# Swapping side chains in a nanobody against ORF139

The target, ORF139: MERLDRDKALEILNKTSIVLQNQEDFNVSEVRDVYGAKCVTIGYDTEDYFLIYDNNKLTLNSKPNDSGFDNTVTVNSFEDILNTIGEED

The starting nanobody: QVQLQESGGGLVQPGGSLRLSCAASGSGFLILAMGWYRQAPGKQREQVATIRGHHNTDYADSVKGRFTISRDNAKNTVYLQMNSLKPEDTAVYYCNAAYLTVEGLNLTSWGQGTQVTVSS

In silico complex, binder last:
């Protein structure tokens, strides 16, 4: 598992929020503090994604359940985020 | 850069069917929409069918009920099922993709086209 520096993670979170907010296809939040973690929520197509930085790891999460998420992908760049969204069925 | 490759065109009799495919290749982008446009000799290129995401489809009035667009995101491939073909459907069919780059740019790519001929 890959650890990600906090300043780099915030850079990715901010870029994701700003770039996707400019796209009419997305419904995207500002960067928020949620229970001590940094989060951006991303609505796209029929799915909601939760980009979360916690415990030195940035993950793109979807399909929430009672204890977390059915889908979780570790990401290290905006490119990883776009590729993950594009491969979602 | 997104590269598009069409296939499935050909010659068919009126009332027949064809299935067009368009595969997108490359990395570092998110395809937001794909679609099919056509151009007959002496006419302007026109939209035939588009799909945004998995389910947001739009069709030209002239093809509604006869053509169906679908998308396989795992393969970045769009399909056009063309049923009940008419001579008026004769054209070069072009695949199109609108995509978001890692730089945050909205760009468009076009295929080279595939000929569909419906002869009576």
């Amino acid at each position: 598992m890959e650890r990600l520096d906090r300043d780099k993670a915030l850079e990715i979170l901010n870029k994701t929020s700003i770039v996707l907010q400019n796209q009419e296809d997305f419904n995207v939040s500002e960067v928020r503090d949620v229970y001590g973690a940094k989060c951006v929520t991303i609505g796209y197509d029929t799915e909601d994604y939760f980009l979360i930085y916690d415990n030195n790891k940035l993950t793109l999460n979807s399909k929430p359940n009672d204890s977390g998420f059915d889908n979780t992908v570790t990401v290290n760049s905006f490119e990883d985020i776009l590729n993950t969204i594009g491969e979602e069925d | 850069q997104v590269q598009l490759q069409e296939s499935g065109g050909g010659l068919v009799q009126p009332g027949g069917s064809l299935r067009l495919s368009c595969a997108a290749s490359g990395s570092g982008f998110l395809i937001l929409a794909m679609g099919w446009y056509r151009q007959a000799p002496g006419k302007q290129r026109e939209q035939v069918a588009t799909i945004r995401g998995h389910h947001n489809t739009d069709y030209a009035d002239s093809v509604k009920g006869r053509f169906t667009i679908s998308r396989d995101n795992a393969k970045n491939t769009v399909y056009l099922q063309m049923n009940s073909l008419k001579p008026e459907d004769t054209a070069v069919y072009y695949c199109n993709a609108a995509y978001l780059t890692v730089e945050g740019l909205n760009l468009t790519s076009w295929g080279q086209g595939t000929q569909v001929t419906v002869s009576s």

Residues are numbered sequentially along each chain, not by an antibody scheme. The target site has a hydrophobic patch (F26, Y44, L82, I85), with polar Q23, basic K15 and acidic D25, D45, E79, E88 and D89 nearby. The nanobody reaches it with all three binding loops, CDR1 to CDR3.

Each candidate makes one or more swaps in the working design, the best nanobody so far. All structures and binding effects here are computed, and none has been checked by experiment.

## L32W/N106Q

Binder L32 in CDR1 rests against target D25, F26 and Y44, while binder N106 in CDR3 hydrogen-bonds to target Q23. What happens when both grow?

The candidate is predicted to bind far more weakly, and no reliable complex emerges. Tryptophan may crowd its neighbors, or glutamine may overshoot the hydrogen bond.

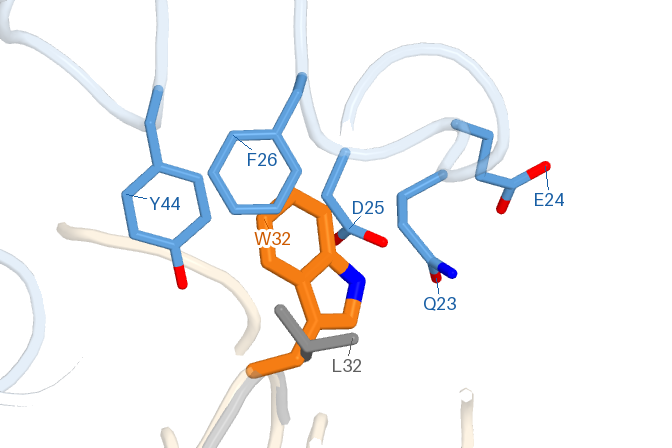
L32W overlaid on the earlier pose, with the old side chain gray, the new one orange, and target residues including D25, F26 and Y44 blue. These views use one predicted model apiece and draw its polar contacts as dashes; the text follows the consensus of the predictions, so the two can differ.

## V102R/G104H

In CDR3, V102 touches target E79 and makes a backbone hydrogen bond to target K15, while G104 grazes target V19 and Q23. How do arginine and histidine fare here?

Together they are predicted to be very harmful. The nanobody's placement becomes uncertain. Arginine could in principle pair with E79, but the loop may lack room for the added bulk.

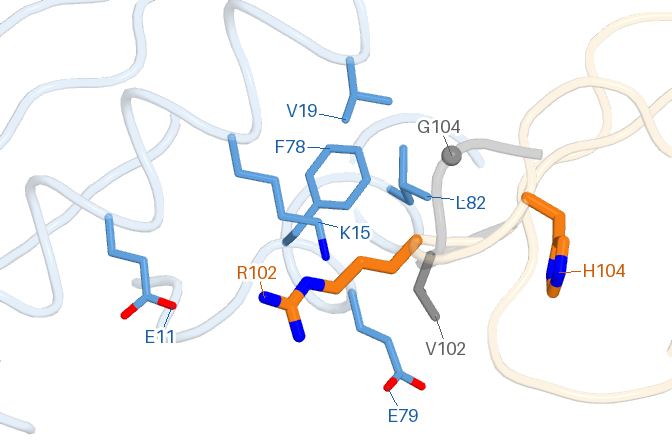
V102R/G104H overlaid on the earlier pose, near target K15, V19 and E79.

## L30S/R52N

L30 in CDR1 nestles against target F26, L82 and I85, and R52 in CDR2 forms a salt bridge with target D25. What do smaller, neutral polar residues do?

This candidate is predicted to bind much worse. It has no dependable pose, plausibly because it gives up both hydrophobic packing and a charge pair.

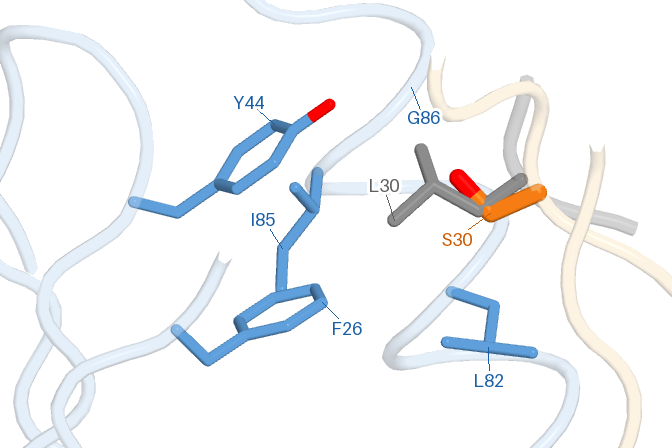
L30S overlaid on the earlier pose, beside target F26, L82 and I85.

## L30M

Methionine keeps binder position 30 hydrophobic, but is longer and more flexible than leucine. How does it suit the contact with target F26, L82 and I85?

In this design the swap is predicted to be very harmful. No convincing complex forms, so there are no contacts to explain why such a modest change costs so much.

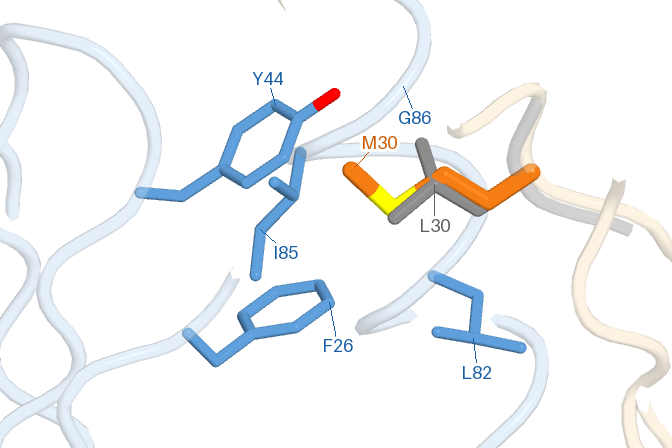
L30M beside target F26, L82 and I85.

## A98R

A98 in CDR3 has no lasting contact with the target. What does a long, positive side chain change?

The nanobody is predicted to bind far more tightly. R98 forms a salt bridge with target D25, probably because it spans a gap that alanine cannot. This candidate becomes the working design.

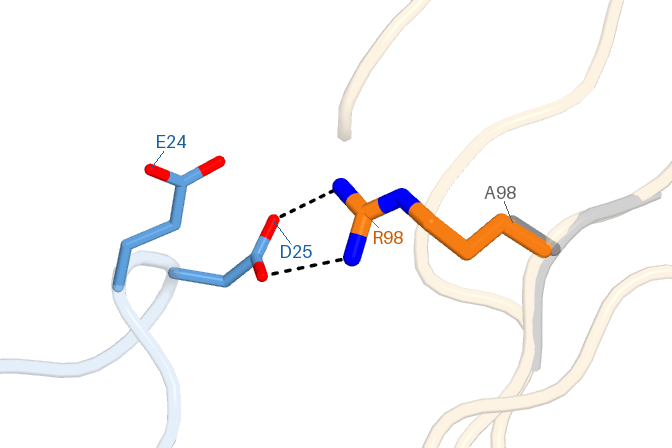
A98R near target E24 and D25.

## G53P

G53 in CDR2 only brushes target D45. What follows when rigid proline replaces flexible glycine?

The candidate is predicted to bind worse. P53 meets target Y44 and D89, and binder L100 reaches target F26, but binder H54 loses its backbone hydrogen bond to D45. Proline may bend the loop at a cost the added packing does not repay.

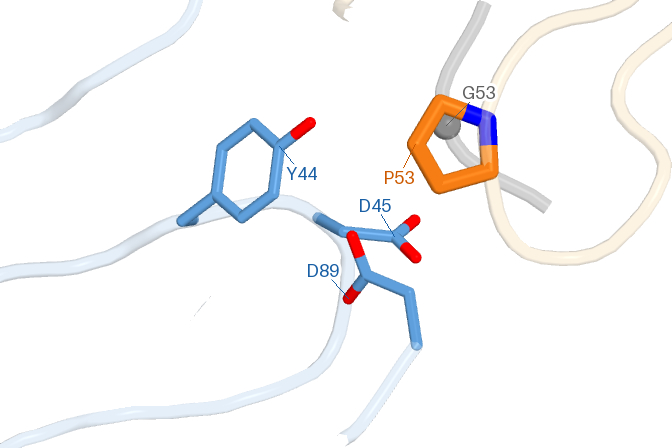
G53P with target Y44, D45 and D89.

## V102Y

Binder V102 lies against target E79, with a backbone hydrogen bond to target K15. How does tyrosine compare?

It is predicted to be harmful. Y102 contacts target E79, L82 and N83 and hydrogen-bonds to N83, and binder L100 gains L82. However, the K15 bond disappears and binder L30 loses target F26, suggesting that the ring shifts the interface.

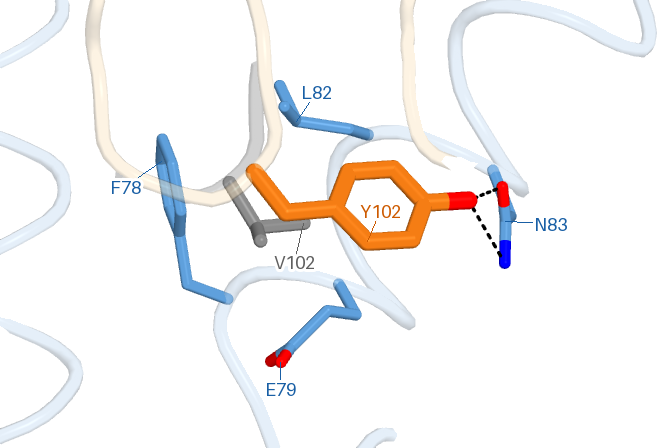
V102Y with target E79, L82 and N83.

## G53E

Binder G53, in light contact with target D45, now becomes glutamate. What is the effect?

The design is predicted to bind more weakly. E53 hydrogen-bonds to target Y44 and lies against Y44 and D45, but its negative charge sits close to target D45 and D89. Repulsion likely outweighs the new contacts, and losing glycine's flexibility may also matter.

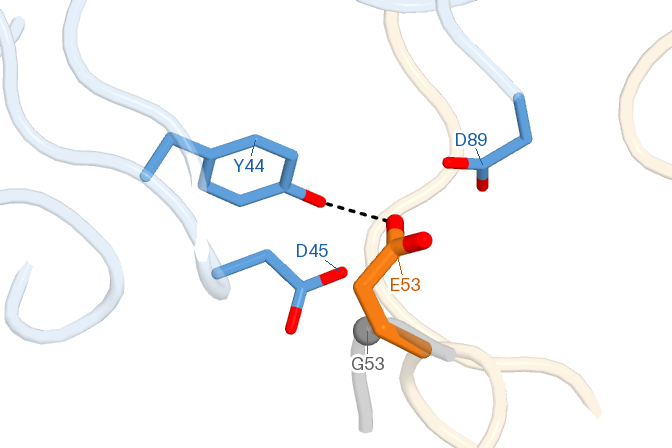
G53E with target Y44, D45 and D89.

## R98D/T108P

Binder R98 pairs with target D25, while T108, also in CDR3, has no consistent target partner. Where do aspartate and proline leave the design?

It is predicted to bind far worse. Neither new residue engages the target, though binder R52 settles against D25. The lost salt bridge is a likely cause, but proline may also distort the loop.

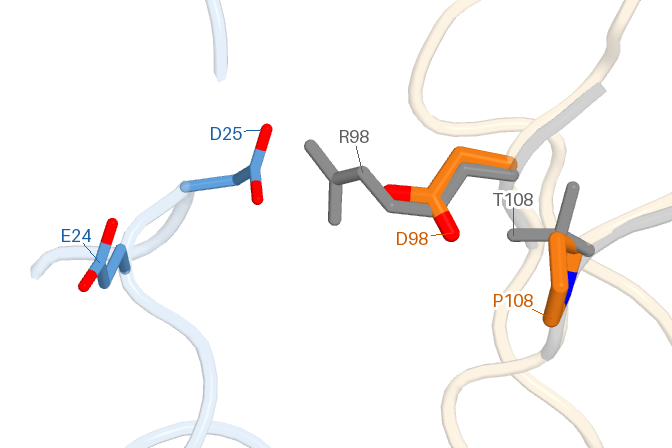
R98D/T108P with target E24 and D25.

## G104N/N106A

Binder G104 skims target V19 and Q23, and binder N106 hydrogen-bonds to Q23. What if the first grows and the second shrinks?

The pair is predicted to be very harmful, leaving no trustworthy pose. Alanine's side chain cannot hydrogen-bond, and asparagine may not fit where glycine does. Either could be responsible.

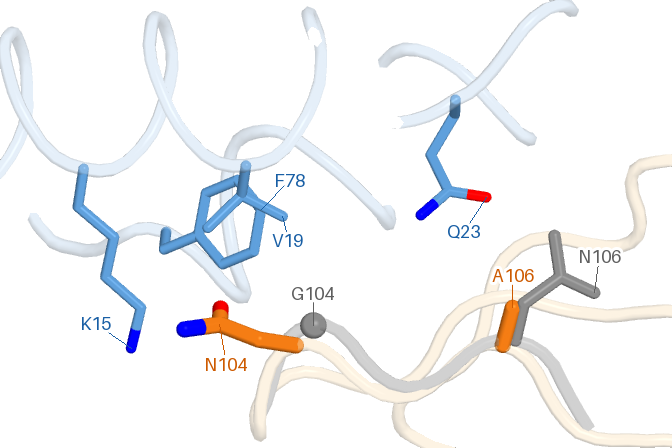
G104N/N106A near target V19 and Q23.

## L30W

Binder L30 sits among target F26, L82 and I85. How does this patch receive tryptophan?

The candidate is predicted to bind much more weakly. Its position on the target is unresolved, perhaps because the broad, rigid ring does not match the space leucine fills.

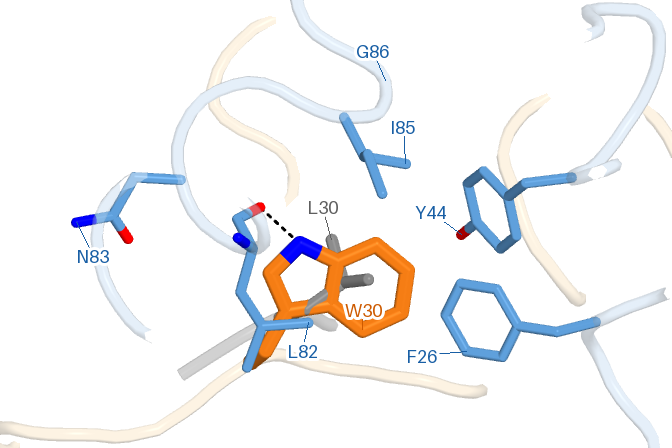
L30W beside target F26, Y44, L82 and I85.

## N106R

Binder N106 hydrogen-bonds to target Q23, not far from target D25. What does arginine do here?

This swap is predicted to be harmful. R106 keeps a hydrogen bond to Q23 and forms a salt bridge with D25, but binder R98 loses its own. The arginines appear to compete for the same carboxylate.

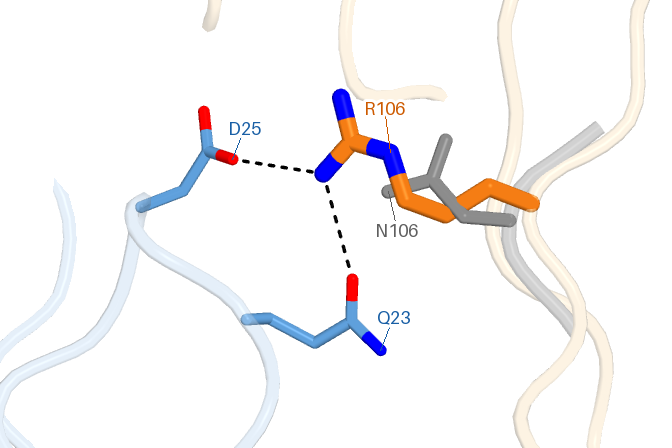
N106R with target Q23 and D25.

## L100V

L100 in CDR3 leans on target Q23. Does shortening it to valine matter?

The candidate is predicted to bind worse. V100 still touches Q23, but binder H54 loses its backbone hydrogen bond to target D45. The shorter side chain may change how the whole nanobody sits, since the local contacts do not explain the result.

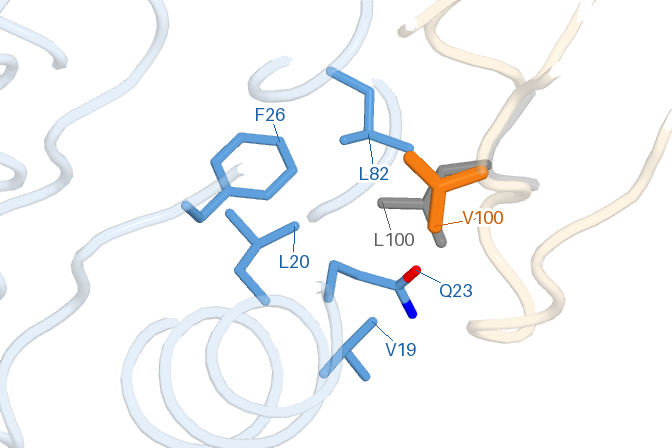
L100V with target Q23, F26 and L82.

## V102L

Leucine adds a carbon to binder V102, which contacts target E79 and K15. How does the design respond?

The swap is predicted to be harmless, with binding about the same. L102 keeps the E79 contact and the backbone hydrogen bond to K15, and binder L100 gains target L82. Either aliphatic residue seems to serve, and the working design keeps valine.

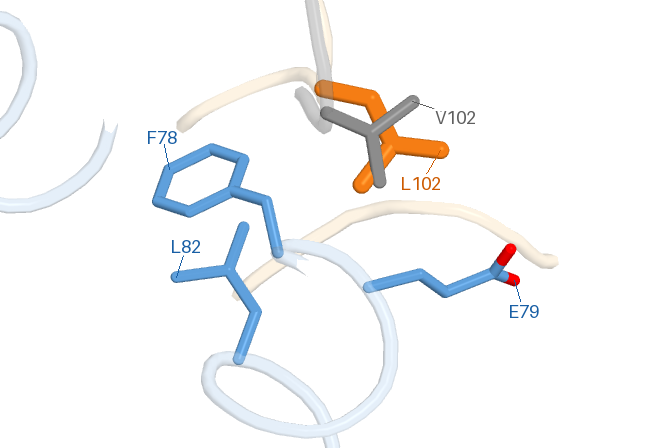
V102L with target F78, E79 and L82.

## L30F/L100Y

Binder L30 touches target F26, L82 and I85, and binder L100 touches target Q23. What comes of making both aromatic?

The nanobody is predicted to bind far more weakly and finds no well-defined pose. The rings may crowd the hydrophobic patch, although their separate effects are unknown.

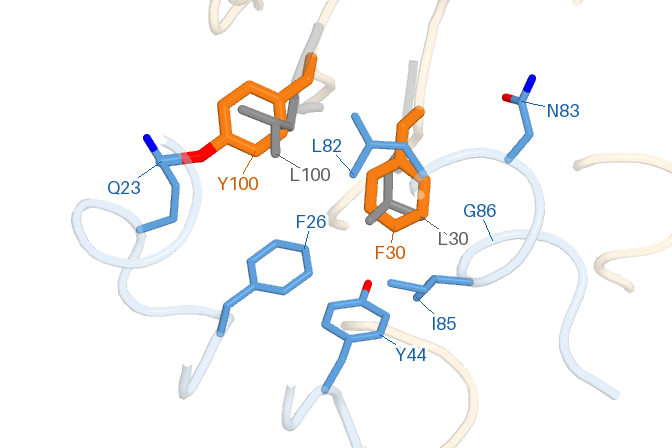
L30F/L100Y with target Q23, F26, L82 and I85.

## L30M/H54R

Binder L30 lies on target F26, L82 and I85, while H54 in CDR2 makes a backbone hydrogen bond to target D45. How do methionine and arginine fare together?

This candidate is predicted to bind far more tightly and becomes the working design. M30 keeps leucine's partners and adds target Y44 and G86. R54 retains the D45 bond and stretches along target Y44, D45 and D89. It also hydrogen-bonds to target Y49 and the backbones of I85 and E88, and forms a salt bridge with E88.

Elsewhere, binder N73 meets target E87 and binder L100 gains target F26 and L82, while binder L32 loses Y44. Since L30M alone is predicted to be very harmful in the starting design, R54 may anchor a pose that accommodates methionine. But H54R is never tried alone, and R98 is now present too, so the credit cannot be divided.

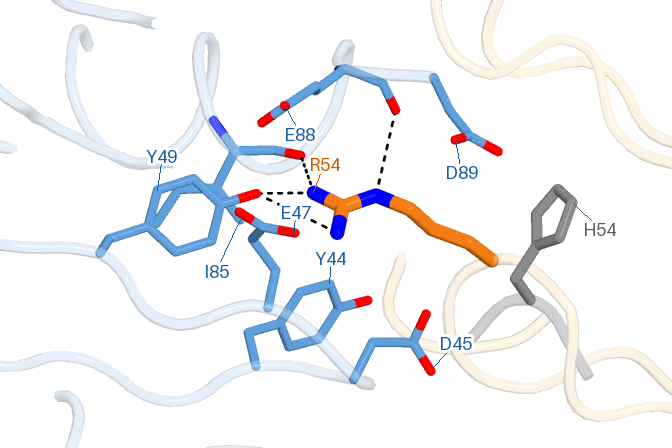
H54R with target Y44, D45, Y49, I85, E88 and D89.

## R52L/N106S

Binder R52 now only grazes target D25, and binder N106 still hydrogen-bonds to target Q23. What do leucine and serine change?

The pair is predicted to be very harmful. L52 remains at the fringe of D25, and S106 scarcely reaches Q23. Binder G104 also loses its backbone hydrogen bond to Q23, and binder L100 leaves target F26. N106 may help hold CDR3 in place, though removing a positive charge near D25 could contribute.

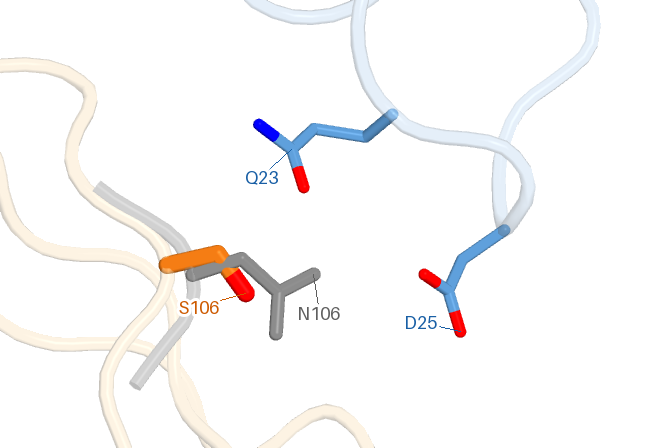
N106S with target Q23 and D25.

## L32P

Binder L32 rests on target D25 and F26. How does proline do in its place?

The candidate is predicted to bind worse. P32 keeps D25 but loses F26, while binder R98 gains a salt bridge with target E24. That gain apparently cannot offset the lost hydrophobic contact or a constrained CDR1 backbone.

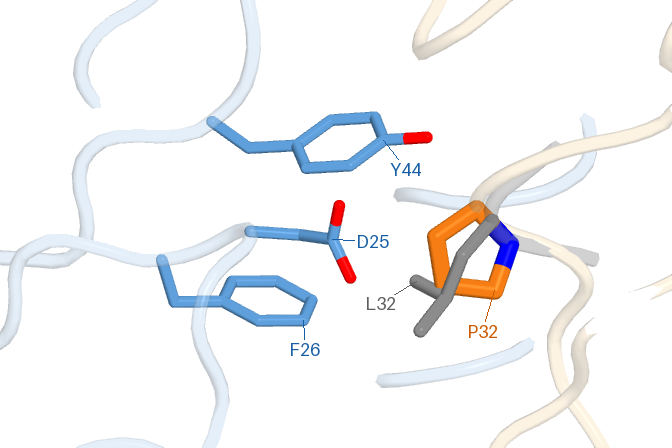
L32P with target D25, F26 and Y44.

## L30M/H54R/A98R and what ORF139 wants

The best design overall carries L30M/H54R/A98R. It is predicted to bind far more tightly than the starting nanobody, with a confidently modeled interface.

Its sequence: QVQLQESGGGLVQPGGSLRLSCAASGSGFMILAMGWYRQAPGKQREQVATIRGRHNTDYADSVKGRFTISRDNAKNTVYLQMNSLKPEDTAVYYCNARYLTVEGLNLTSWGQGTQVTVSS

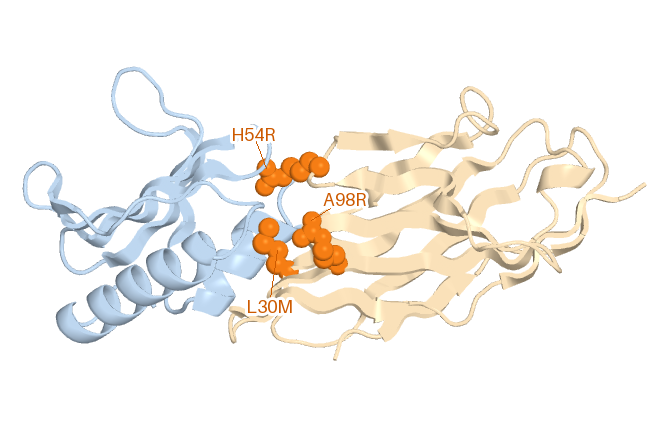
The whole final complex, with the target pale blue, the binder pale orange and the side chains changed by L30M/H54R/A98R as orange spheres.

The predictions favor long, positive side chains that each reach their own acidic partner: binder R98 for target D25 and, in combination with M30, binder R54 for target E88. Framework N73 adds contact with target E87 and a hydrogen bond to the E88 backbone.

Around target F26, they favor nonaromatic hydrophobic residues: binder M30, L32 and L100. Position 30 depends on context, and methionine is favored only in the design that also has R54 and R98.

In CDR3, they favor keeping N106 and G104 hydrogen-bonded to target Q23, with valine or leucine at 102 preserving the backbone bond to target K15.

They disfavor the designs with aromatic rings at binder positions 30, 32, 100 or 102, acids at 53 or 98, prolines in the loops, a shorter residue at 100, or an arginine at 106 competing for D25. Some of these swaps are seen only in pairs, so their individual costs are uncertain. Several candidates gain contacts yet are predicted to bind worse, so each new contact needs weighing against what it displaces.